Q: The target is a Fictibacillus protein containing a sporulation initiation phosphotransferase B C-terminal domain: MSRDWSTLEVLRHARHDWLNQLQLIKANLSLGRTERANEIIEEIILFSRHESSLMNLKVPELAEYLITFNWLKHPIILETRVSGEAKNLSFAENELLDVCRFLFDMISQAVSPLAENRLVFTIANQKDFSSFMYRLTGSIHNEEAVKKGFEHFQKTHKLFDVIESYIHSDEVFLVLQLENAKN

The starting design is a 63-residue minibinder: SFEEELERLIQEFREFDYENPELVRSYAAEGSADEIIDERSNELRARFRELLKAYKAAVAAAQ

Folding the sequences together gives this model.
Amino acid sequence: MSRDWSTLEVLRHARHDWLNQLQLIKANLSLGRTERANEIIEEIILFSRHESSLMNLKVPELAEYLITFNWLKHPIILETRVSGEAKNLSFAENELLDVCRFLFDMISQAVSPLAENRLVFTIANQKDFSSFMYRLTGSIHNEEAVKKGFEHFQKTHKLFDVIESYIHSDEVFLVLQLENAKN
Amino acid sequence: SFEEELERLIQEFREFDYENPELVRSYAAEGSADEIIDERSNELRARFRELLKAYKAAVAAAQ
């Protein structure tokens, strides 16, 4: 879903998320659950690193879409990961954003809204190409719709090569590859 | 300590509640509520990130 966010709306959502994270850490420490608190802290640090790496890819509209995705009600929870060295992906931003919108919407329609559905989107930068990995874990009530969606995607988004795809009742996996921009 | 700074940061986030109309009116009287709120939010986020980085560094050094 594309949306214009006001500064105040962004700050309200961000404050809520950060306060929840802080309170979760404190609650576990207060209960003597030091090991659990350490796990939570490491997860938050890793998430913050991925968010910073995303901001360095020169894709501001994509980054906004990904960072704000969970602030709206969806039947999936999105987690974004970025690995590899910083790379300028601005040449592909519009098409990548269109792909993400299409896939997230199609997957959202195919999952059971009563299940815990988690989608991990990974941008992996390599020397000569970038990979974009979509892994859903949860409950897929309409595998055929996902299959048709992947077939439709391949016909309409030619910038990306499909390297791997897998569809099962509890997992969907898709790997896309994009060659580096010509200098 | 980490726990003391954590508690202090939680309290500052709770007090920084721009859904509170009295607080928003106070910033509006200064003539730039959005800018003041944004600056305070950035300051708190930076402190949060630094606190977590320091914690992870301390845990790594102890291993």

Where do they meet?

A: On the target's helices. Target Trp18, Leu19, Leu22, Ile25, Ile41 and Ile45 form a hydrophobic surface bordered by Lys26, with Leu11, Arg12 and Arg15 toward one end. The binder covers this site with helix 1, the following loop and helix 3. All structures and binding effects here are computed, not measured. Each round is compared with the working design, the best so far.

Q: Binder loop residue Tyr18 lies against target Leu11, Arg12 and Arg15 and hydrogen-bonds to Leu11's backbone. Does p.Tyr18Gln help or hurt?

A: It hurts predicted binding, so the start stays. The variant cannot be placed reliably, perhaps because glutamine offers Leu11 too little nonpolar surface.

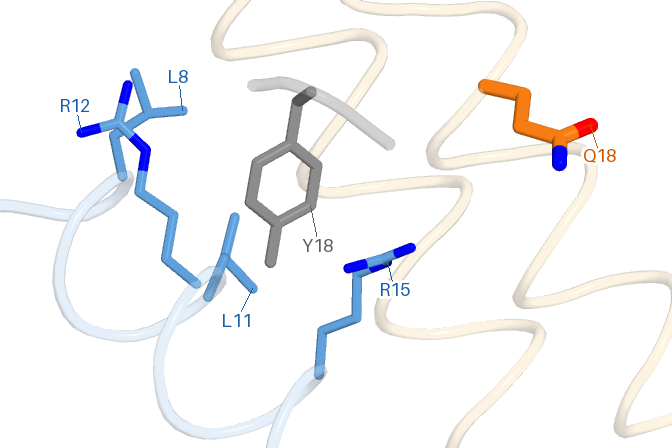
Swap p.Tyr18Gln, old side chain gray and new orange, with target Leu8, Leu11, Arg12 and Arg15 in blue. Each close-up shows one of several predicted models, with close polar atoms joined by dashes; the text counts only contacts that most of the models share.

Q: In binder helix 3, Phe48 touches target Trp18, Gln21 and Leu22. Should I expect p.Tyr18Phe/p.Phe48Ile to boost binding?

A: Yes, a boost is predicted, and both swaps carry forward. Phe18 keeps the tyrosine's packing, suggesting the hydrogen bond is dispensable, while Ile48 touches target Trp18 and Leu22. Neither swap can be credited alone.

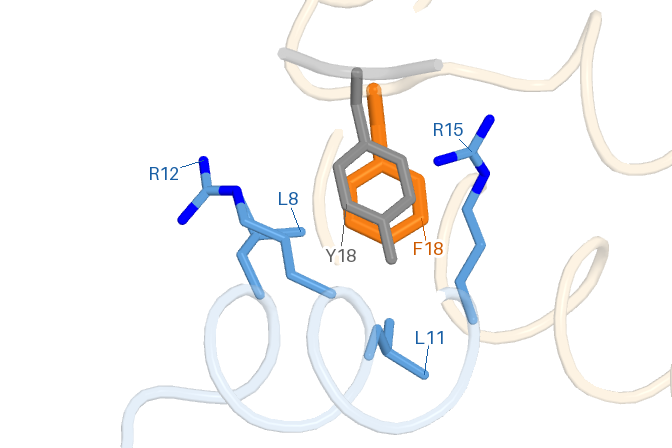
Swap p.Tyr18Phe beside target Leu11, Arg12 and Arg15.

Q: Ile10, in binder helix 1, rests on target Leu22 and Lys26. Does p.Ile10Glu enhance affinity?

A: Yes, predicted affinity is enhanced, and Glu10 is kept. It preserves that packing and adds a salt bridge to Lys26. Glutamate probably suits this border because its methylenes cover the leucine while its carboxylate meets the lysine.

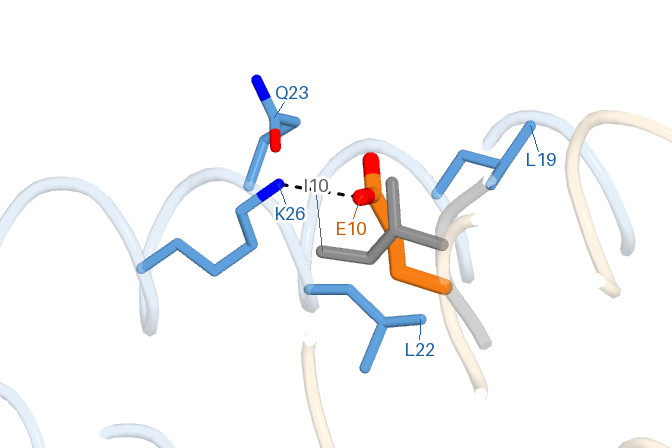
Swap p.Ile10Glu with target Leu22, Gln23 and Lys26.

Q: Binder Arg14 touches target Leu19, and its backbone bonds to target Arg15, which binder Phe18 covers along with Leu11 and Arg12. Does p.Arg14Ser/p.Phe18Thr tighten or loosen the complex?

A: It greatly loosens the modelled complex and is dropped. No dependable arrangement emerges. Small polar side chains plausibly leave the target's leucines uncovered.

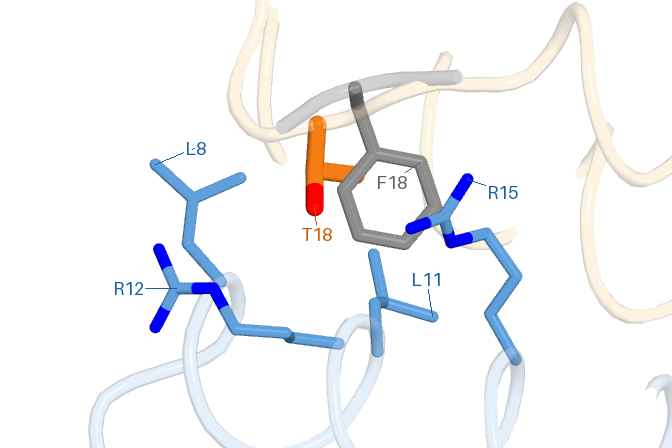
Swap p.Phe18Thr near target Leu11, Arg12 and Arg15.

Q: On helix 3, Arg45 meets target Trp18, and Lys56 meets target Glu42 and Ile45. Would p.Arg45Pro/p.Lys56Arg make the complex more or less stable?

A: Far less stable in the prediction, with no clear placement, so both are discarded. Proline is the likelier cause, since it interrupts helical hydrogen bonding, but the pair leaves that unproven.

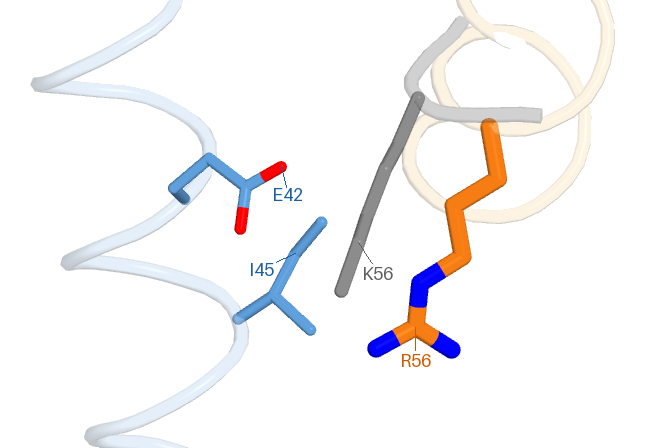
Swap p.Lys56Arg with target Glu42 and Ile45.

Q: Also on helix 3, Asp34 touches target Thr7, and Ile48 touches target Trp18 and Leu22. Any binding penalty from p.Asp34Glu/p.Ile48Phe?

A: None; it's a predicted bonus, and both join the working design. Glu34 reaches target Leu8 as well as Thr7, and the restored Phe48 covers target Gln21, Leu22 and Ile25. The larger side chains may fill the interface better.

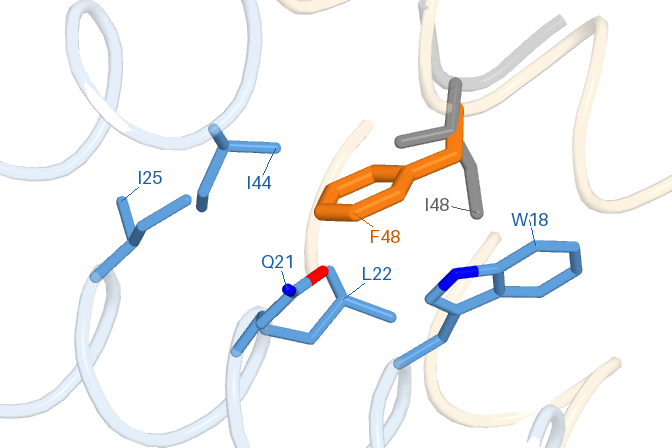
Swap p.Ile48Phe among target Trp18, Gln21, Leu22 and Ile25.

Q: Binder Arg14 now offers only its backbone bond to target Arg15, while helix 3's Asp38 and Ser41 just graze target Leu11. Does p.Arg14Tyr/p.Asp38Ala/p.Ser41Leu help or hurt?

A: It helps computed binding, and all three stay. Tyr14 lies on target Leu19 and hydrogen-bonds to Gln23. Ala38 and Leu41 close around target Leu11, with Leu41 also touching Arg15, and binder Arg45 gains a salt bridge to target Glu51. Better burial of the target's leucines may explain the joint gain.

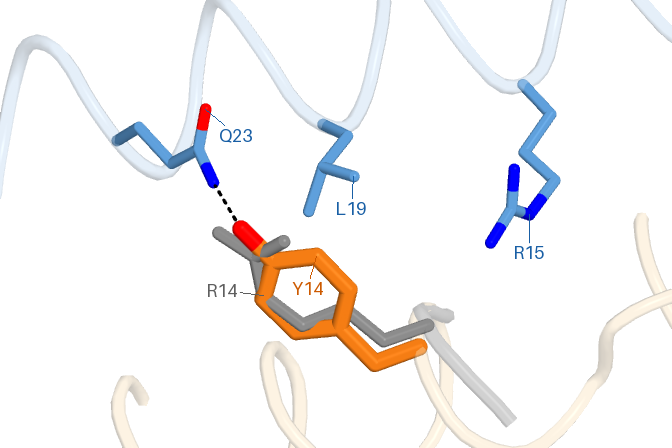
Swap p.Arg14Tyr with target Arg15, Leu19 and Gln23.

Q: Leu6, in helix 1, nestles among target Leu22, Ile25 and Lys26, and binder Phe18 still covers the Leu11 patch. Should I expect a boost from p.Leu6Val/p.Phe18Asp?

A: No, expect a steep decline; neither is kept. The binder shifts, neither new residue holds a steady contact, and binder Glu7 loses its salt bridge to target Lys26. Removing nonpolar bulk at separate anchors probably unseats it.

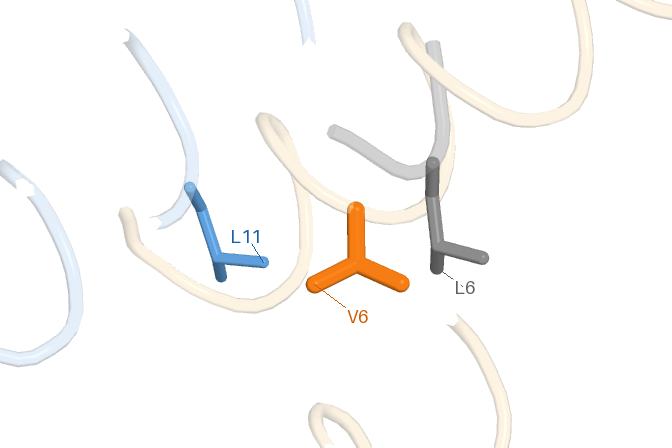
Swap p.Leu6Val in superimposed binders, with target Leu11.

Q: Binder Glu34 touches target Thr7 and Leu8, and Leu52, further along helix 3, sits among target Ile25, Ile41, Ile44 and Ile45. Does p.Glu34Thr/p.Leu52Thr enhance affinity?

A: No, predicted affinity is greatly diminished, and the working design stands. Thr34 retains only target Thr7, and Thr52 only target Ile41. Threonine seems too short and polar for the isoleucine cluster, though either swap could contribute.

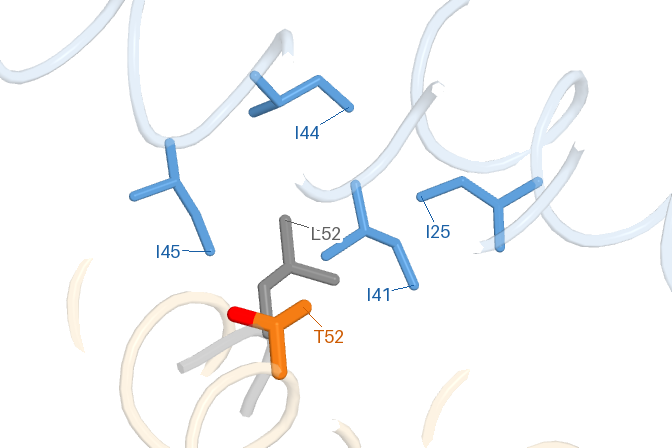
Swap p.Leu52Thr amid target Ile25, Ile41, Ile44 and Ile45.

Q: Helix 1's Phe13 covers target Trp18, Leu19 and Leu22, and binder Phe48 covers target Gln21, Leu22 and Ile25. Does p.Phe13Met/p.Phe48Ser tighten or loosen things?

A: It loosens the modelled complex and is set aside. Met13 keeps Trp18, Leu19 and a backbone bond to target Arg15, while binder Ser48 touches only Trp18. Both lose target Leu22, whose exposure may be the cost.

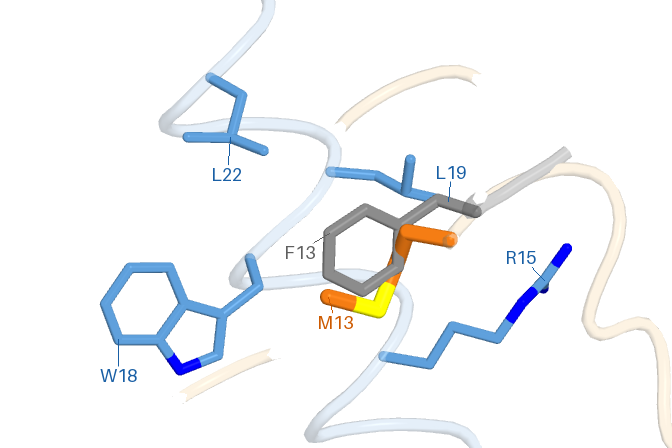
Swap p.Phe13Met facing target Arg15, Trp18, Leu19 and Leu22.

Q: Binder Glu10 now hydrogen-bonds to target Gln23 besides engaging Leu22 and Lys26, and binder Leu52 fills the isoleucine cluster. Is the complex more or less stable with p.Glu10Met/p.Leu52Val?

A: Less stable, as computed, so neither carries forward. Met10 touches the same neighbors without the salt bridge or hydrogen bond, and Val52 reaches only target Ile41 and Ile45. Lost charge pairing and shorter reach could both matter.

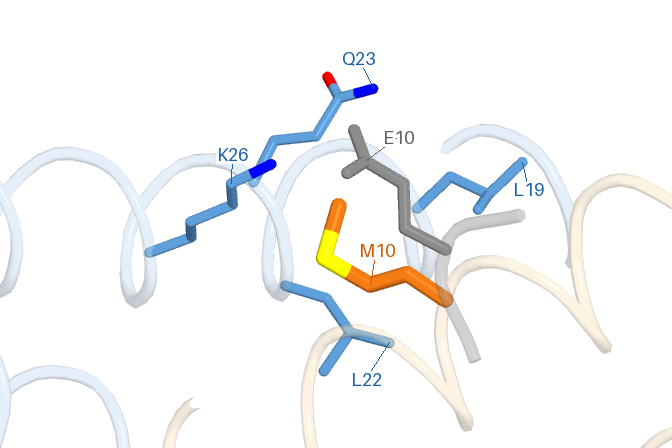
Swap p.Glu10Met beside target Leu22, Gln23 and Lys26.

Q: Phe2, at the start of helix 1, leans on target Ile25, Leu29 and Ile41. Any penalty from changing it along with Lys26's partner Glu10, in p.Phe2His/p.Glu10Asp?

A: Yes, a large predicted penalty, and the pair is dropped. His2 finds no lasting contact. Asp10 keeps the salt bridge but loses target Leu22 and Gln23, suggesting that charge alone cannot make up for the missing packing.

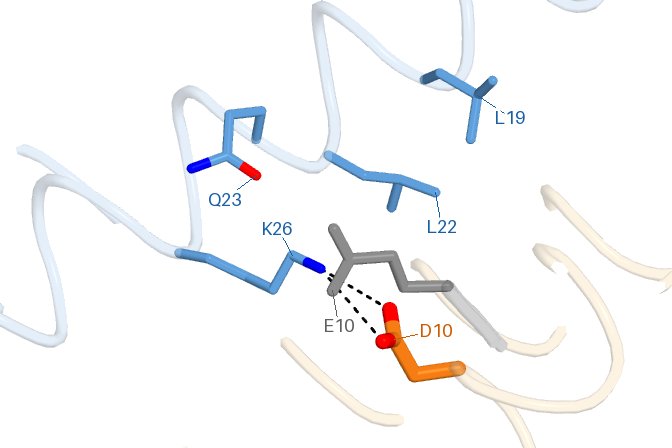
Swap p.Glu10Asp near target Leu22, Gln23 and Lys26.

Q: Binder Leu6 and Phe48 both press against target Leu22 and Ile25. Does p.Leu6Arg/p.Phe48Leu help or hurt?

A: It badly hurts predicted binding and is rejected. The binder's position becomes uncertain. Arginine would bring positive charge onto a hydrophobic surface beside target Lys26, a plausible problem, though Leu48's share is unknown.

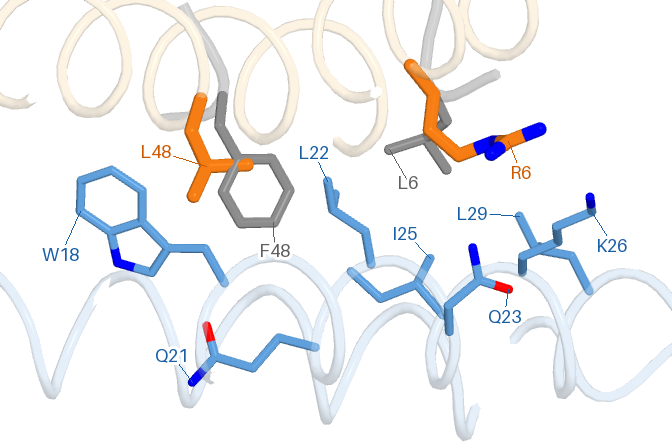
Swaps p.Leu6Arg/p.Phe48Leu with target Gln21, Leu22, Ile25 and Lys26.

Q: Glu19, in the binder loop, only brushes target Arg12. Should I expect p.Glu19Arg to boost binding?

A: No, expect little change, so Glu19 remains. Arg19 rests against Arg12 but sits near the like charge of target Arg15. These effects may cancel, or the position may matter little.

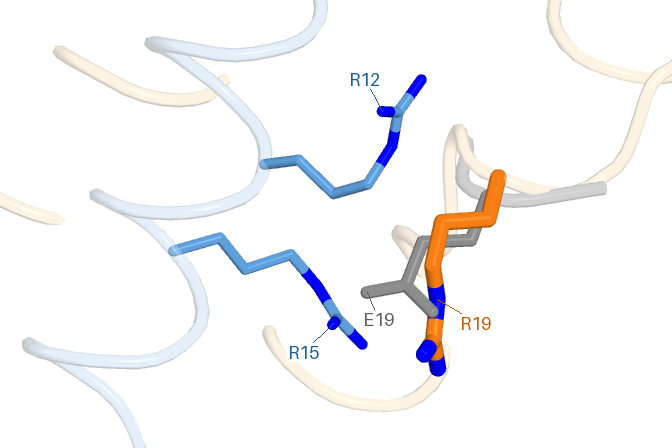
Swap p.Glu19Arg alongside target Arg12 and Arg15.

Q: Binder Leu6 and Phe13 share target Leu22, the former also reaching Ile25 and Lys26, the latter Trp18 and Leu19. Does p.Leu6Tyr/p.Phe13Gln enhance affinity?

A: No, computed affinity falls sharply, and both are discarded. There is no trustworthy arrangement to inspect, but tyrosine may crowd its space while glutamine removes a central hydrophobic contact.

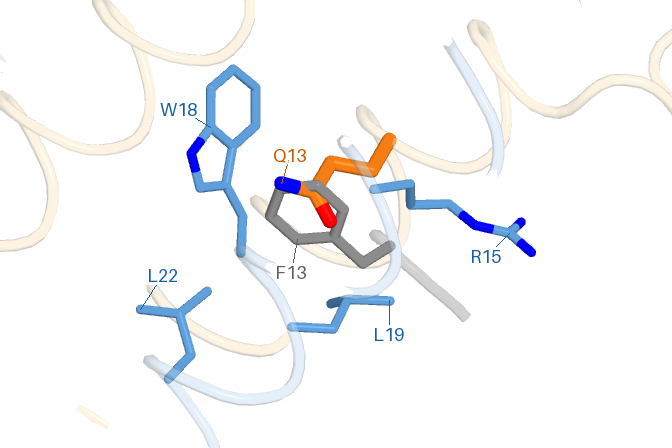
Swap p.Phe13Gln with target Arg15, Trp18, Leu19 and Leu22.

Q: Binder Glu34 still meets target Thr7 and Leu8, and Phe48 meets target Gln21, Leu22 and Ile25. Does p.Glu34Asn/p.Phe48Ser tighten or loosen the complex?

A: It loosens the modelled complex, leaving the working design unchanged. Asn34 touches only Thr7, and binder Ser48 only target Trp18. Both rounds with this serine fare worse, hinting that the position needs hydrophobic bulk, although neither isolates it.

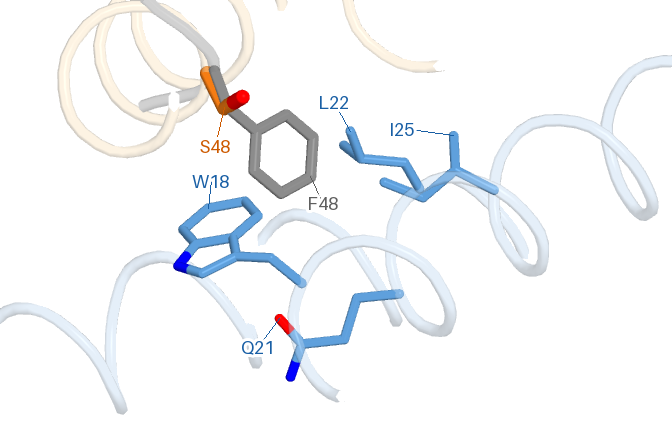
Swap p.Phe48Ser facing target Trp18, Gln21, Leu22 and Ile25.

Q: Binder Phe18 lies on target Leu11, Arg12 and Arg15, and helix 3's Arg49 hydrogen-bonds to target Ser48. Would p.Phe18Pro/p.Arg49Ile make the complex more or less stable?

A: More stable, by prediction, and both are adopted. Pro18 keeps Leu11 and Arg12, while neighboring binder Asp17 gains a salt bridge to Arg15. Ile49 trades the hydrogen bond for packing against Ser48. Proline may stiffen the loop while supplying nonpolar contact, but the credit cannot be divided.

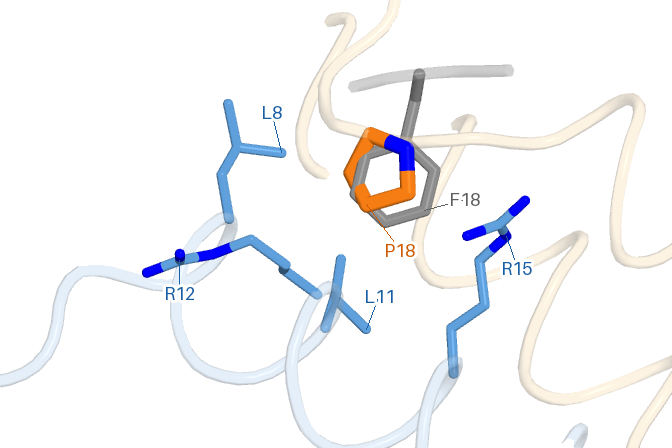
Swap p.Phe18Pro beside target Leu11, Arg12 and Arg15.

Q: Binder Phe13 covers target Trp18, Leu19 and Leu22, and Tyr14 touches target Leu19 and bonds to Gln23. Any penalty from p.Phe13Leu/p.Tyr14Gln?

A: None is predicted, and no bonus either, so the working design stands. Both keep Leu19 and their backbone bonds to target Arg15. Leu13 also lies against Arg15 and Trp18 but loses Leu22, and Gln14 loses Gln23. Aromatic rings appear optional here.

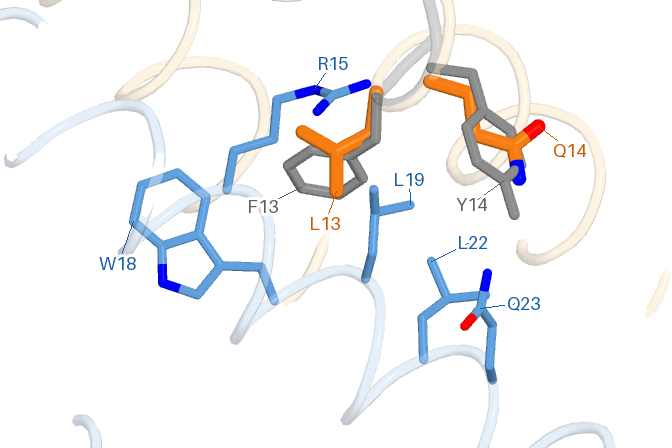
Swaps p.Phe13Leu/p.Tyr14Gln with target Arg15, Trp18, Leu19, Leu22 and Gln23.

Q: Which design ranks best overall?

A: The one carrying p.Ile10Glu/p.Arg14Tyr/p.Tyr18Pro/p.Asp34Glu/p.Asp38Ala/p.Ser41Leu/p.Arg49Ile. It ranks far above the start, and its interface is predicted with confidence: SFEEELERLEQEFYEFDPENPELVRSYAAEGSAEEIIAERLNELRARFIELLKAYKAAVAAAQ

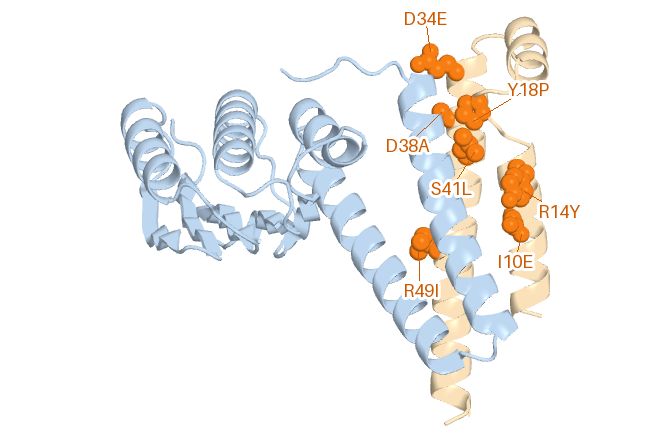
The final complex, target pale blue and binder pale orange, with side chains that differ from the start as orange spheres.

Q: What does this target want from a binder?

A: The predictions favor a hydrophobic center: binder Phe2, Leu6, Phe13, Phe48 and Leu52 over target Trp18, Leu22 and the isoleucine cluster, with leucine apparently tolerated at position 13. Around target Leu11, they favor nonpolar residues such as binder Ala38, Leu41, and proline or phenylalanine at 18.

At the rim, they favor complementary charge: binder Glu7 and Glu10 for target Lys26, Asp17 and nearby backbone groups for target Arg15, and Arg45 and Lys56 for target Glu51 and Glu42. Only Glu10's benefit is isolated; the other gains come in groups.

They disfavor shrinking the central side chains to small or polar ones, putting glutamine, threonine or aspartate at binder position 18, and probably placing arginine at 6 or proline within helix 3.